Client: The target is a DUF6950 domain-containing protein from Alphaproteobacteria: MKRVDGWREALDQAVFEMRRKPFVWGENDCALGLAGNVTRALLGTDLSAPWRGRYSSRIGALRVLRNDGFEDLADLVATVLPEIHPAQARIGDLAAVEADAMGHALGVFNGERVFVLREDGWGTVDRAQARRAFKVG

The starting nanobody, numbered sequentially along its chain, is: EVQLVESGGGVVQPGGSLRLSCAASGFTFSDEAYSWVRQAPGKGPEWVSWISSEGGYAFYADSVKGRFTISRDNSKNTLYLQMNSLRPEDTALYYCATDWDDPPELGSSSQGTLVTVSS

This is the structural model for those sequences.
């Protein structure tokens, strides 16, 4: 898939709007709120659509992931986006960073940082913390 | 390492104007969106304005809308805040930020520039 014209400004706007919202499982979380909305902004296609409306809690998110046949969110993402080496990731590509006992959480590369959205809110981590990366466009 | 250096603060009378600058070094300025944040004595940080990486979008807090203008010059690696019609309640230490995580961490990583509006 190819990134839409004006994707750079669309990325900035999506991130700005998303980080002003509280974290909510199934709405503004690392999968739907961060990764899903960013990929929609860059590609014009909602790659997170299969997950919308299927969970509203941490336990619900884990149940949906397991019922889809995955133990790790990053493995699910690998079925819908090309995996690349983290060193090759550019602004707007997705990162997988270590999460607590749940495996990986998703983030978005932005230069030397990775944007993350956790239960305690918006944040950034050093791009060196990305264990896997996925090409968006 | 990325460094952000604020300047342009000072003491002005109510109704006056100031232009703040934020010079960035050690990183690619054009890859980042930027904010101005201010912290008045005895208060928590307040988000003032934000500008997209290419300057196509800008957002303002209601308290400054119509009086402040954020801008950037990517060729000079510099962010600006034009402050007009200044009021005593605009008195604060002003910071620029490349990323926003937690306001205390942002404030601790840069020195800011002090703006005092008093008669």
């Amino acid at each position: 898939m190819k990134r839409v014209d004006g994707w750079r400004e669309a990325l900035d706007q999506a991130v700005f709007e998303m980080r002003r919202k509280p974290f909510v499982w199934g709405e503004n979380d690392c999968a739907l709120g961060l990764a899903g909305n960013v990929t929609r902004a860059l590609l014009g296609t909602d790659l997170s659509a299969p997950w919308r409306g299927r969970y509203s809690s941490r336990i619900g998110a884990l149940r949906v992931l397991r019922n889809d046949g995955f133990e790790d969110l990053a493995d699910l993402v690998a079925t819908v986006l090309p995996e690349i080496h983290p060193a090759q990731a550019r602004i707007g590509d997705l990162a997988a960073v270590e999460a607590d006992a749940m495996g990986h959480a998703l983030g978005v590369f932005n230069g030397e940082r990775v944007f993350v959205l956790r239960e305690d809110g918006w944040g950034t981590v050093d791009r060196a913390q990305a264990r896997r990366a996925f090409k968006v466009g | 390492e990325v460094q952000l250096v604020e300047s342009g603060g000072g003491v002005v009378q109510p109704g006056g104007s100031l232009r703040l600058s934020c010079a960035a070094s050690g990183f690619t300025f054009s890859d980042e969106a930027y904010s101005w944040v201010r912290q008045a004595p005895g208060k928590g940080p307040e988000w003032v304005s934000w500008i997209s990486s290419e300057g196509g979008y800008a957002f303002y807090a209601d308290s400054v809308k119509g009086r402040f203008t954020i801008s950037r010059d990517n060729s000079k690696n510099t962010l600006y805040l034009q402050m007009n019609s200044l009021r005593p309640e605009d008195t604060a230490l002003y910071y620029c930020a490349t990323d926003w995580d937690d306001p205390p961490e942002l404030g601790s990583s840069s020195q800011g520039t002090l703006v005092t509006v008093s008669s």

Consultant: Every structure and outcome here is a computed prediction about the interface, not a laboratory measurement.

Client: How would you describe the impact on binding of E54→N, in the nanobody's CDR2 loop?

Consultant: Negative, by prediction. Binder E54 rests against target R8 and E9 and has a backbone hydrogen bond to E9. Asparagine removes a negative charge near that acidic residue, yet the mutant has no reliable pose. Glutamate's longer reach may be worth more than the repulsion costs.

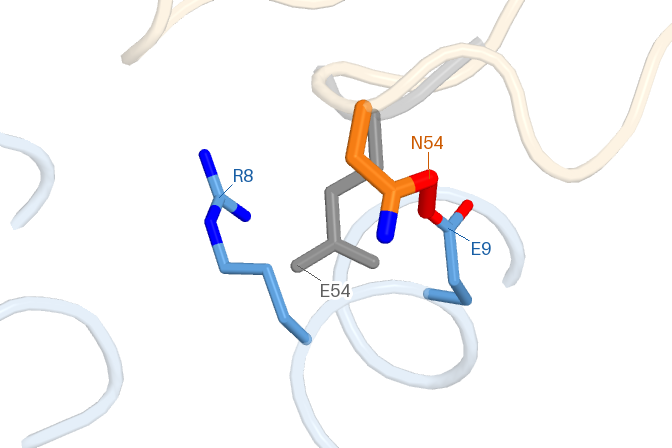
E54→N beside target R8 and E9, with the old side chain gray, the new one orange and target residues blue. Only one of the repeated predictions is pictured each time, with dashes for its possible hydrogen bonds; the discussion ignores those that don't recur across predictions.

Client: Is the W50→A mutant a stronger or weaker binder than the parent, our best design so far?

Consultant: Much weaker, as modelled. At the start of CDR2, binder W50 lies against target D12 and F16. Alanine's methyl group can hardly replace that broad ring surface, which probably explains why the mutant cannot be placed with confidence.

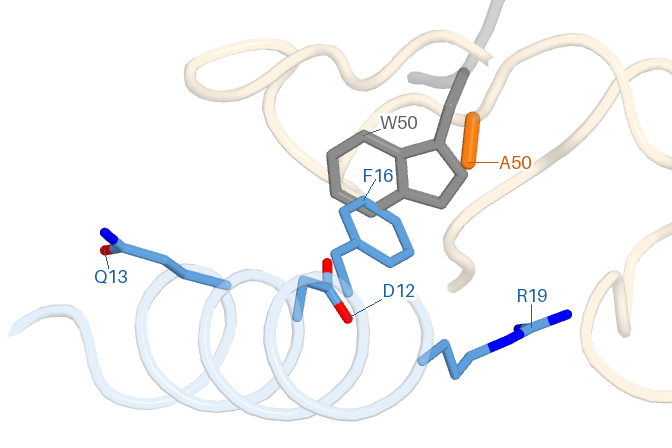
W50→A with target D12, Q13, F16 and R19.

Client: Would you classify Y57→F as enhancing, neutral or detrimental for affinity?

Consultant: Neutral in the prediction, so the parent stays. Binder Y57 touches target Q13 and hydrogen-bonds to it. Phenylalanine lacks the hydroxyl and leans on target E9 instead, while binder W47 gains contact with target R20. The new packing may offset the lost bond.

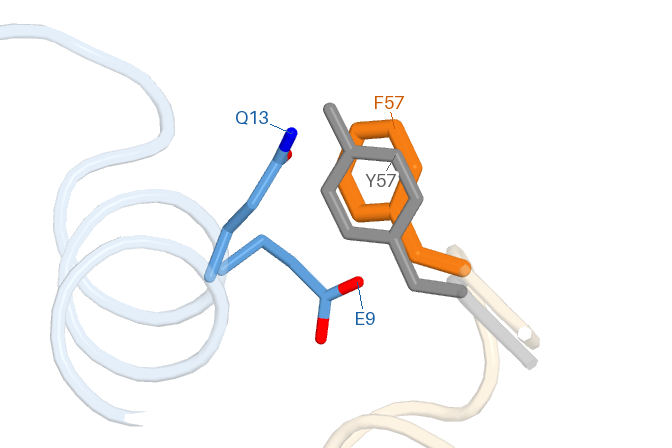
Y57→F with target E9 and Q13.

Client: What impact does W50→G have on binding?

Consultant: A strongly negative one is expected. Glycine leaves no side chain to cover target D12 and F16, and no dependable pose emerges. It also loosens the backbone, but alanine's similar result points to the missing ring as the main cause.

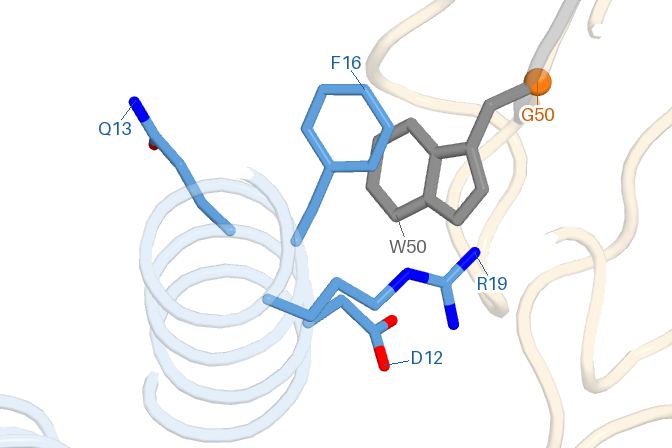
W50→G laid onto the parent's pose, with target D12, Q13, F16 and R19.

Client: Is the S53→Y mutant stronger or weaker than the parent?

Consultant: Far weaker, by prediction. Binder S53 hydrogen-bonds to target R8 and D12, with a backbone bond to D12 as well. The mutant's placement is uncertain. Tyrosine keeps a hydroxyl, but carries it on a ring that is probably too large for this close approach to the target helix.

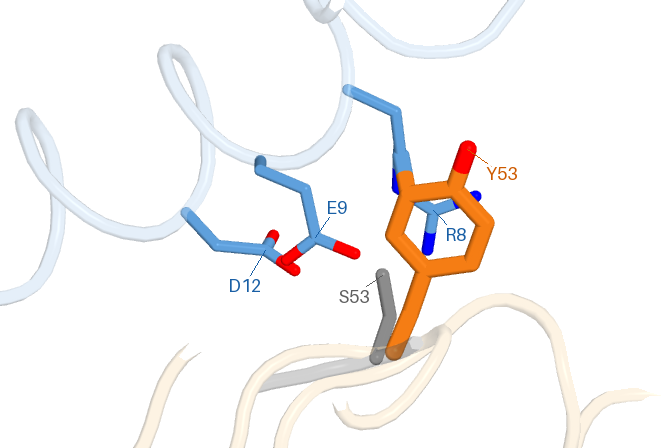
S53→Y with target R8, E9 and D12.

Client: Is D101→I, in CDR3, enhancing, neutral or detrimental?

Consultant: Neutral for computed affinity, and the change is not kept. Binder D101 only grazes target W122, and isoleucine only grazes target R19. Elsewhere, binder W47 and D99 gain contact with target R20 and F115 respectively, while binder D31 loses its packing against target I91. These shifts seem to balance out.

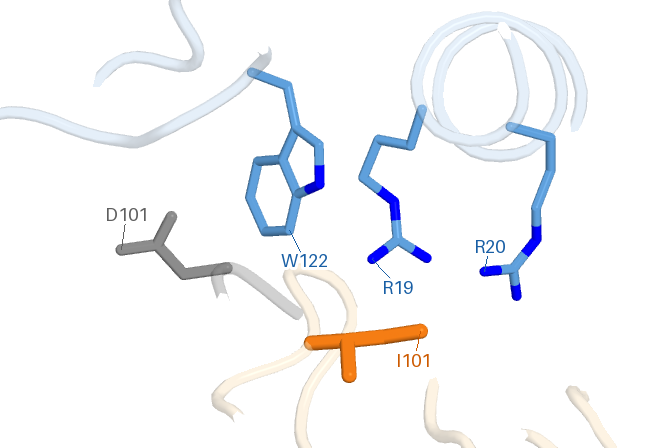
D101→I with the parent laid onto the new pose, near target R19, R20 and W122.

Client: How would you describe the impact of E54→D?

Consultant: Strongly negative for predicted binding. Aspartate keeps the negative charge near target E9 but shortens the side chain that lies against R8 and E9, and no trustworthy pose results. Both shorter replacements do worse than glutamate, which suggests that length matters. Aspartate may suffer more than asparagine because it also retains the repulsion.

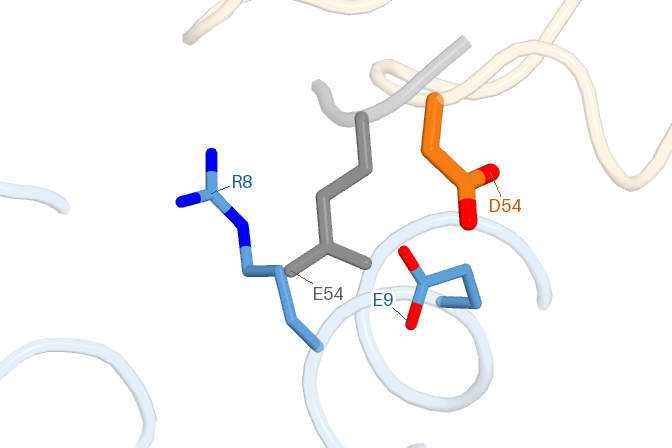
E54→D with target R8 and E9.

Client: Does S52→N make a stronger or weaker binder?

Consultant: A much weaker one, as modelled. Binder S52 hydrogen-bonds to target E9 and sits against D12. Asparagine can form hydrogen bonds too, but the mutant finds no convincing pose, so its larger amide probably does not fit where the small hydroxyl does.

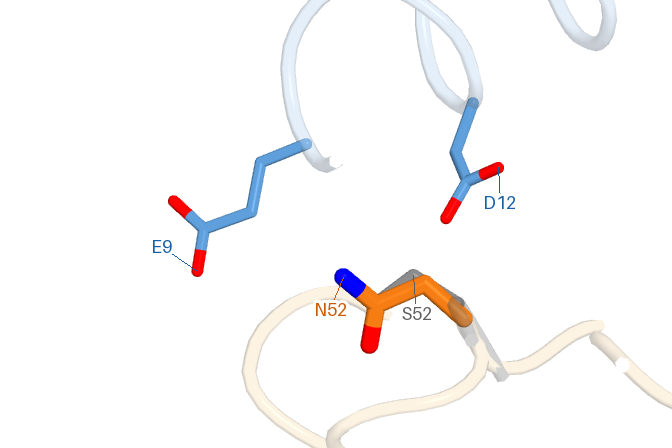
S52→N with target E9 and D12.

Client: How would you classify Y57→S: enhancing, neutral or detrimental?

Consultant: Enhancing, by prediction, and this mutant becomes the parent. Binder S57 keeps tyrosine's hydrogen bond and packing with target Q13, and adds side-chain and backbone hydrogen bonds to target E9. Binder E54 gives up its packing and backbone bond with E9. A hydroxyl held close to the backbone seems well placed to serve both target residues, which lie about a helical turn apart.

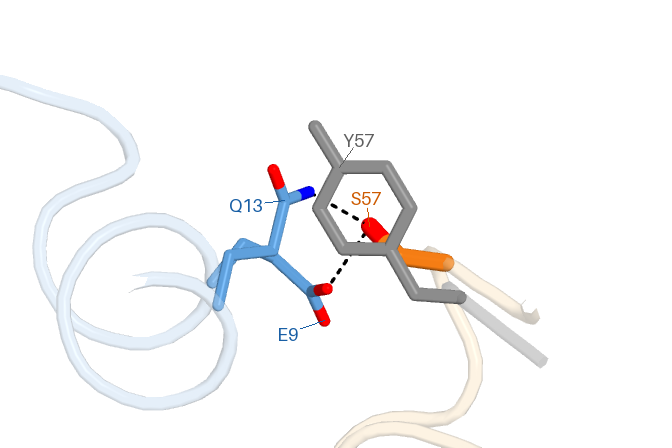
Y57→S with target E9 and Q13.

Client: What is the impact of G55→H on this parent?

Consultant: Very negative for expected binding. Binder G55 only brushes target E9, and the histidine mutant has no reliable placement. So faint a contact does not explain the loss. The CDR2 turn may need a backbone shape that glycine adopts easily, or may lack room for a ring.

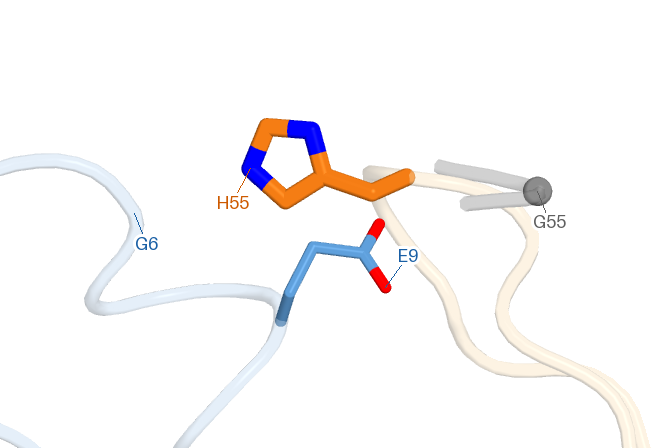
G55→H laid onto the parent's pose, with target G6 and E9.

Client: Is the S52→R mutant stronger or weaker than the parent?

Consultant: Far weaker in the prediction. Arginine could in principle pair with target E9 and D12, the acidic residues that binder S52 contacts, but no credible pose appears. As with asparagine, the likely obstacle is size, which a complementary charge does not seem to overcome.

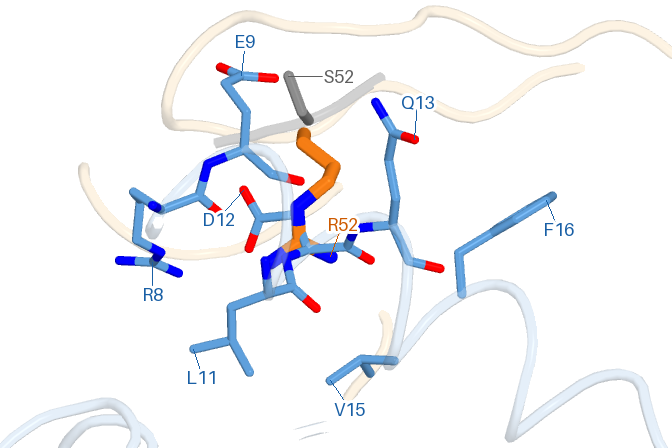
S52→R laid onto the parent's pose, with target R8, E9, D12, Q13 and nearby helix residues.

Client: Is P104→G enhancing, neutral or detrimental?

Consultant: Neutral, as computed, so proline stays. Neither residue makes lasting contact with the target from this CDR3 position. Glycine is much more flexible than proline, so the interface appears to depend little on stiffness here.

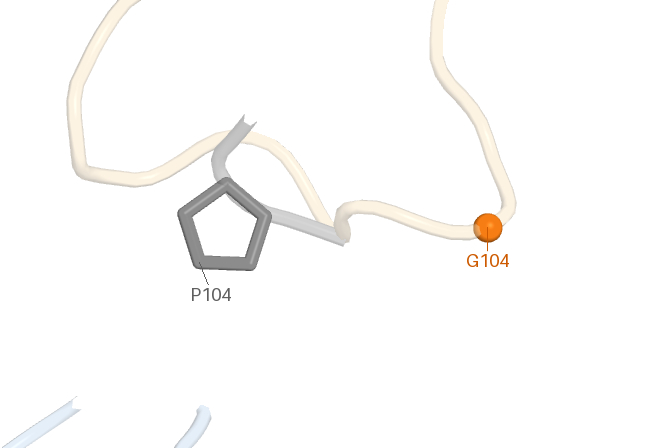
P104→G with the parent laid onto the new pose and no target residue close enough to show.

Client: How does S52→K affect binding?

Consultant: Very negatively, by prediction. Serine's hydrogen bond to target E9 and its fit against D12 give way to an uncertain pose. Asparagine, arginine and lysine all fare badly, which suggests that this position has little room for a larger side chain, charged or not.

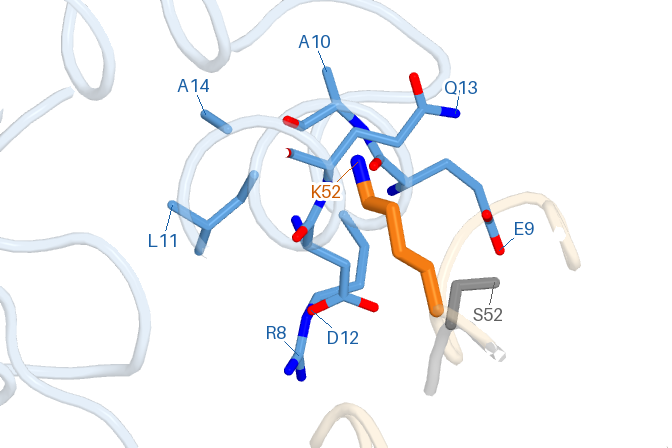
S52→K laid onto the parent's pose, with target residues R8 through A14.

Client: Is T98→R, at the base of CDR3, stronger or weaker than the parent?

Consultant: Stronger, as modelled, and it is carried forward with S57. Binder T98 has no consistent target contact, whereas R98 comes near target R113, an apparently unfavorable meeting of positive charges. However, binder D101 gains a salt bridge with R113, and binder W100 trades packing against target R113 and T124 for V15. The benefit is probably indirect, through a repositioned CDR3.

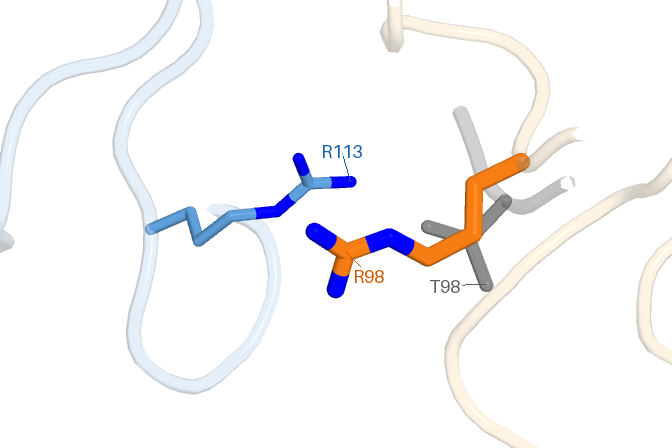
T98→R with target R113.

Client: Would you call E32→Y, in CDR1, enhancing, neutral or detrimental?

Consultant: Severely detrimental to predicted affinity. Binder E32 forms a salt bridge with target R113, while tyrosine merely skims target R8. The salt bridge from binder D99 to target R20 also goes, as does a hydrogen bond from binder S57 to target E9. Binder E54 regains contact with E9 and binder R98 no longer sits near R113, but neither appears to compensate. The acid at position 32 may help hold the wider interface in register.

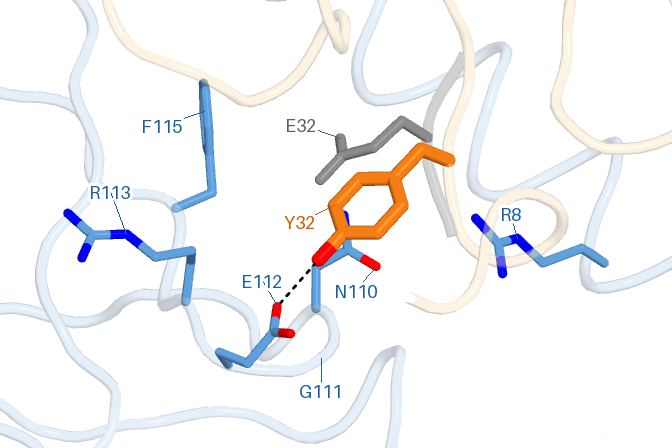
E32→Y with target R8, N110, G111, E112, R113 and F115.

Client: How would you describe the impact of S57→K?

Consultant: Negligible, by prediction, so serine stays. Lysine loses serine's hydrogen bonds to target E9, but hydrogen-bonds to target Q13 and lies against it, while binder E54 picks up packing with E9. Despite the opposite charges, no salt bridge from lysine to E9 appears. This position seems far more tolerant of size than binder position 52.

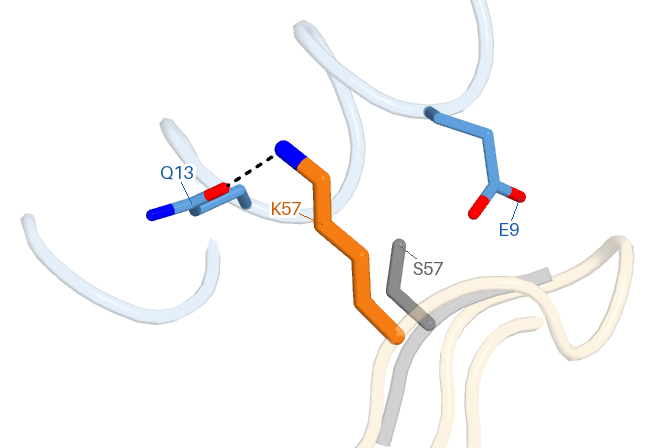
S57→K with target E9 and Q13.

Client: Is the W100→G mutant a stronger or weaker binder than the parent?

Consultant: Stronger in the prediction, and the change is kept. In CDR3, binder W100 rests against target V15, F115 and W122, whereas glycine only lightly touches R19, R113, F115 and T124. Binder D99 also loses its salt bridge to target R20, and binder D101 its backbone hydrogen bond to target R19. These losses do not explain the gain. Removing the bulky ring may let the loop settle with its acidic residues better placed among the target's arginines.

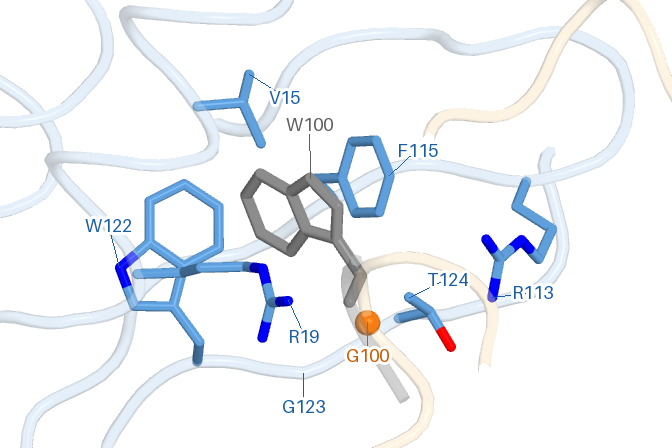
W100→G with target V15, R19, R113, F115, W122, G123 and T124.

Client: Which design is best overall?

Consultant: The one combining Y57→S, T98→R and W100→G. It has a confidently modelled interface and is predicted to bind far better than the start. Its sequence is: EVQLVESGGGVVQPGGSLRLSCAASGFTFSDEAYSWVRQAPGKGPEWVSWISSEGGSAFYADSVKGRFTISRDNSKNTLYLQMNSLRPEDTALYYCARDGDDPPELGSSSQGTLVTVSS

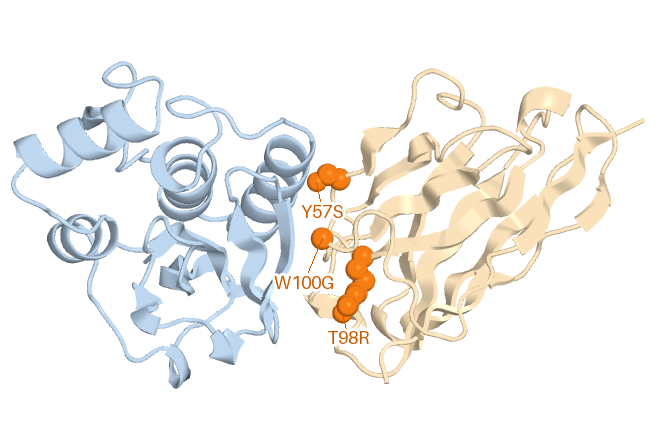
The whole final complex, with the target pale blue, the binder pale orange and side chains that differ from the start as orange spheres.

Client: What does this target want from a binder?

Consultant: The predictions favor small polar side chains against the target helix carrying R8, E9, D12 and Q13. Binder S52, S53 and S57 supply hydrogen bonds there, supported by backbone bonds from D31 and G56. Position 57 accommodates larger residues too, though serine improves on tyrosine and lysine roughly matches serine.

Farther along, they favor aromatic cover for target F16, provided by binder W47, W50 and F59. Only W50 is varied among these, and its large ring appears essential.

Around the target's R19 and R113, they favor acidic partners. In the final model, binder E32 and D101 form salt bridges with R113, and binder D99 forms one with R19 while resting against target F115. Arginine at binder position 98 and glycine at 100 are preferred, possibly because they shape CDR3 for those pairings. D101 is replaceable before R98 arrives, but that may no longer hold once its salt bridge forms.

The predictions argue against adding bulk at binder positions 52, 53 or 55, shortening E54, stripping the ring from W50, or exchanging the acid at 32 for tyrosine. They favor a compact, hydrogen-bonding CDR2, flanked by aromatic rings and joined by acids from CDR1 and CDR3 that can reach the target's arginines.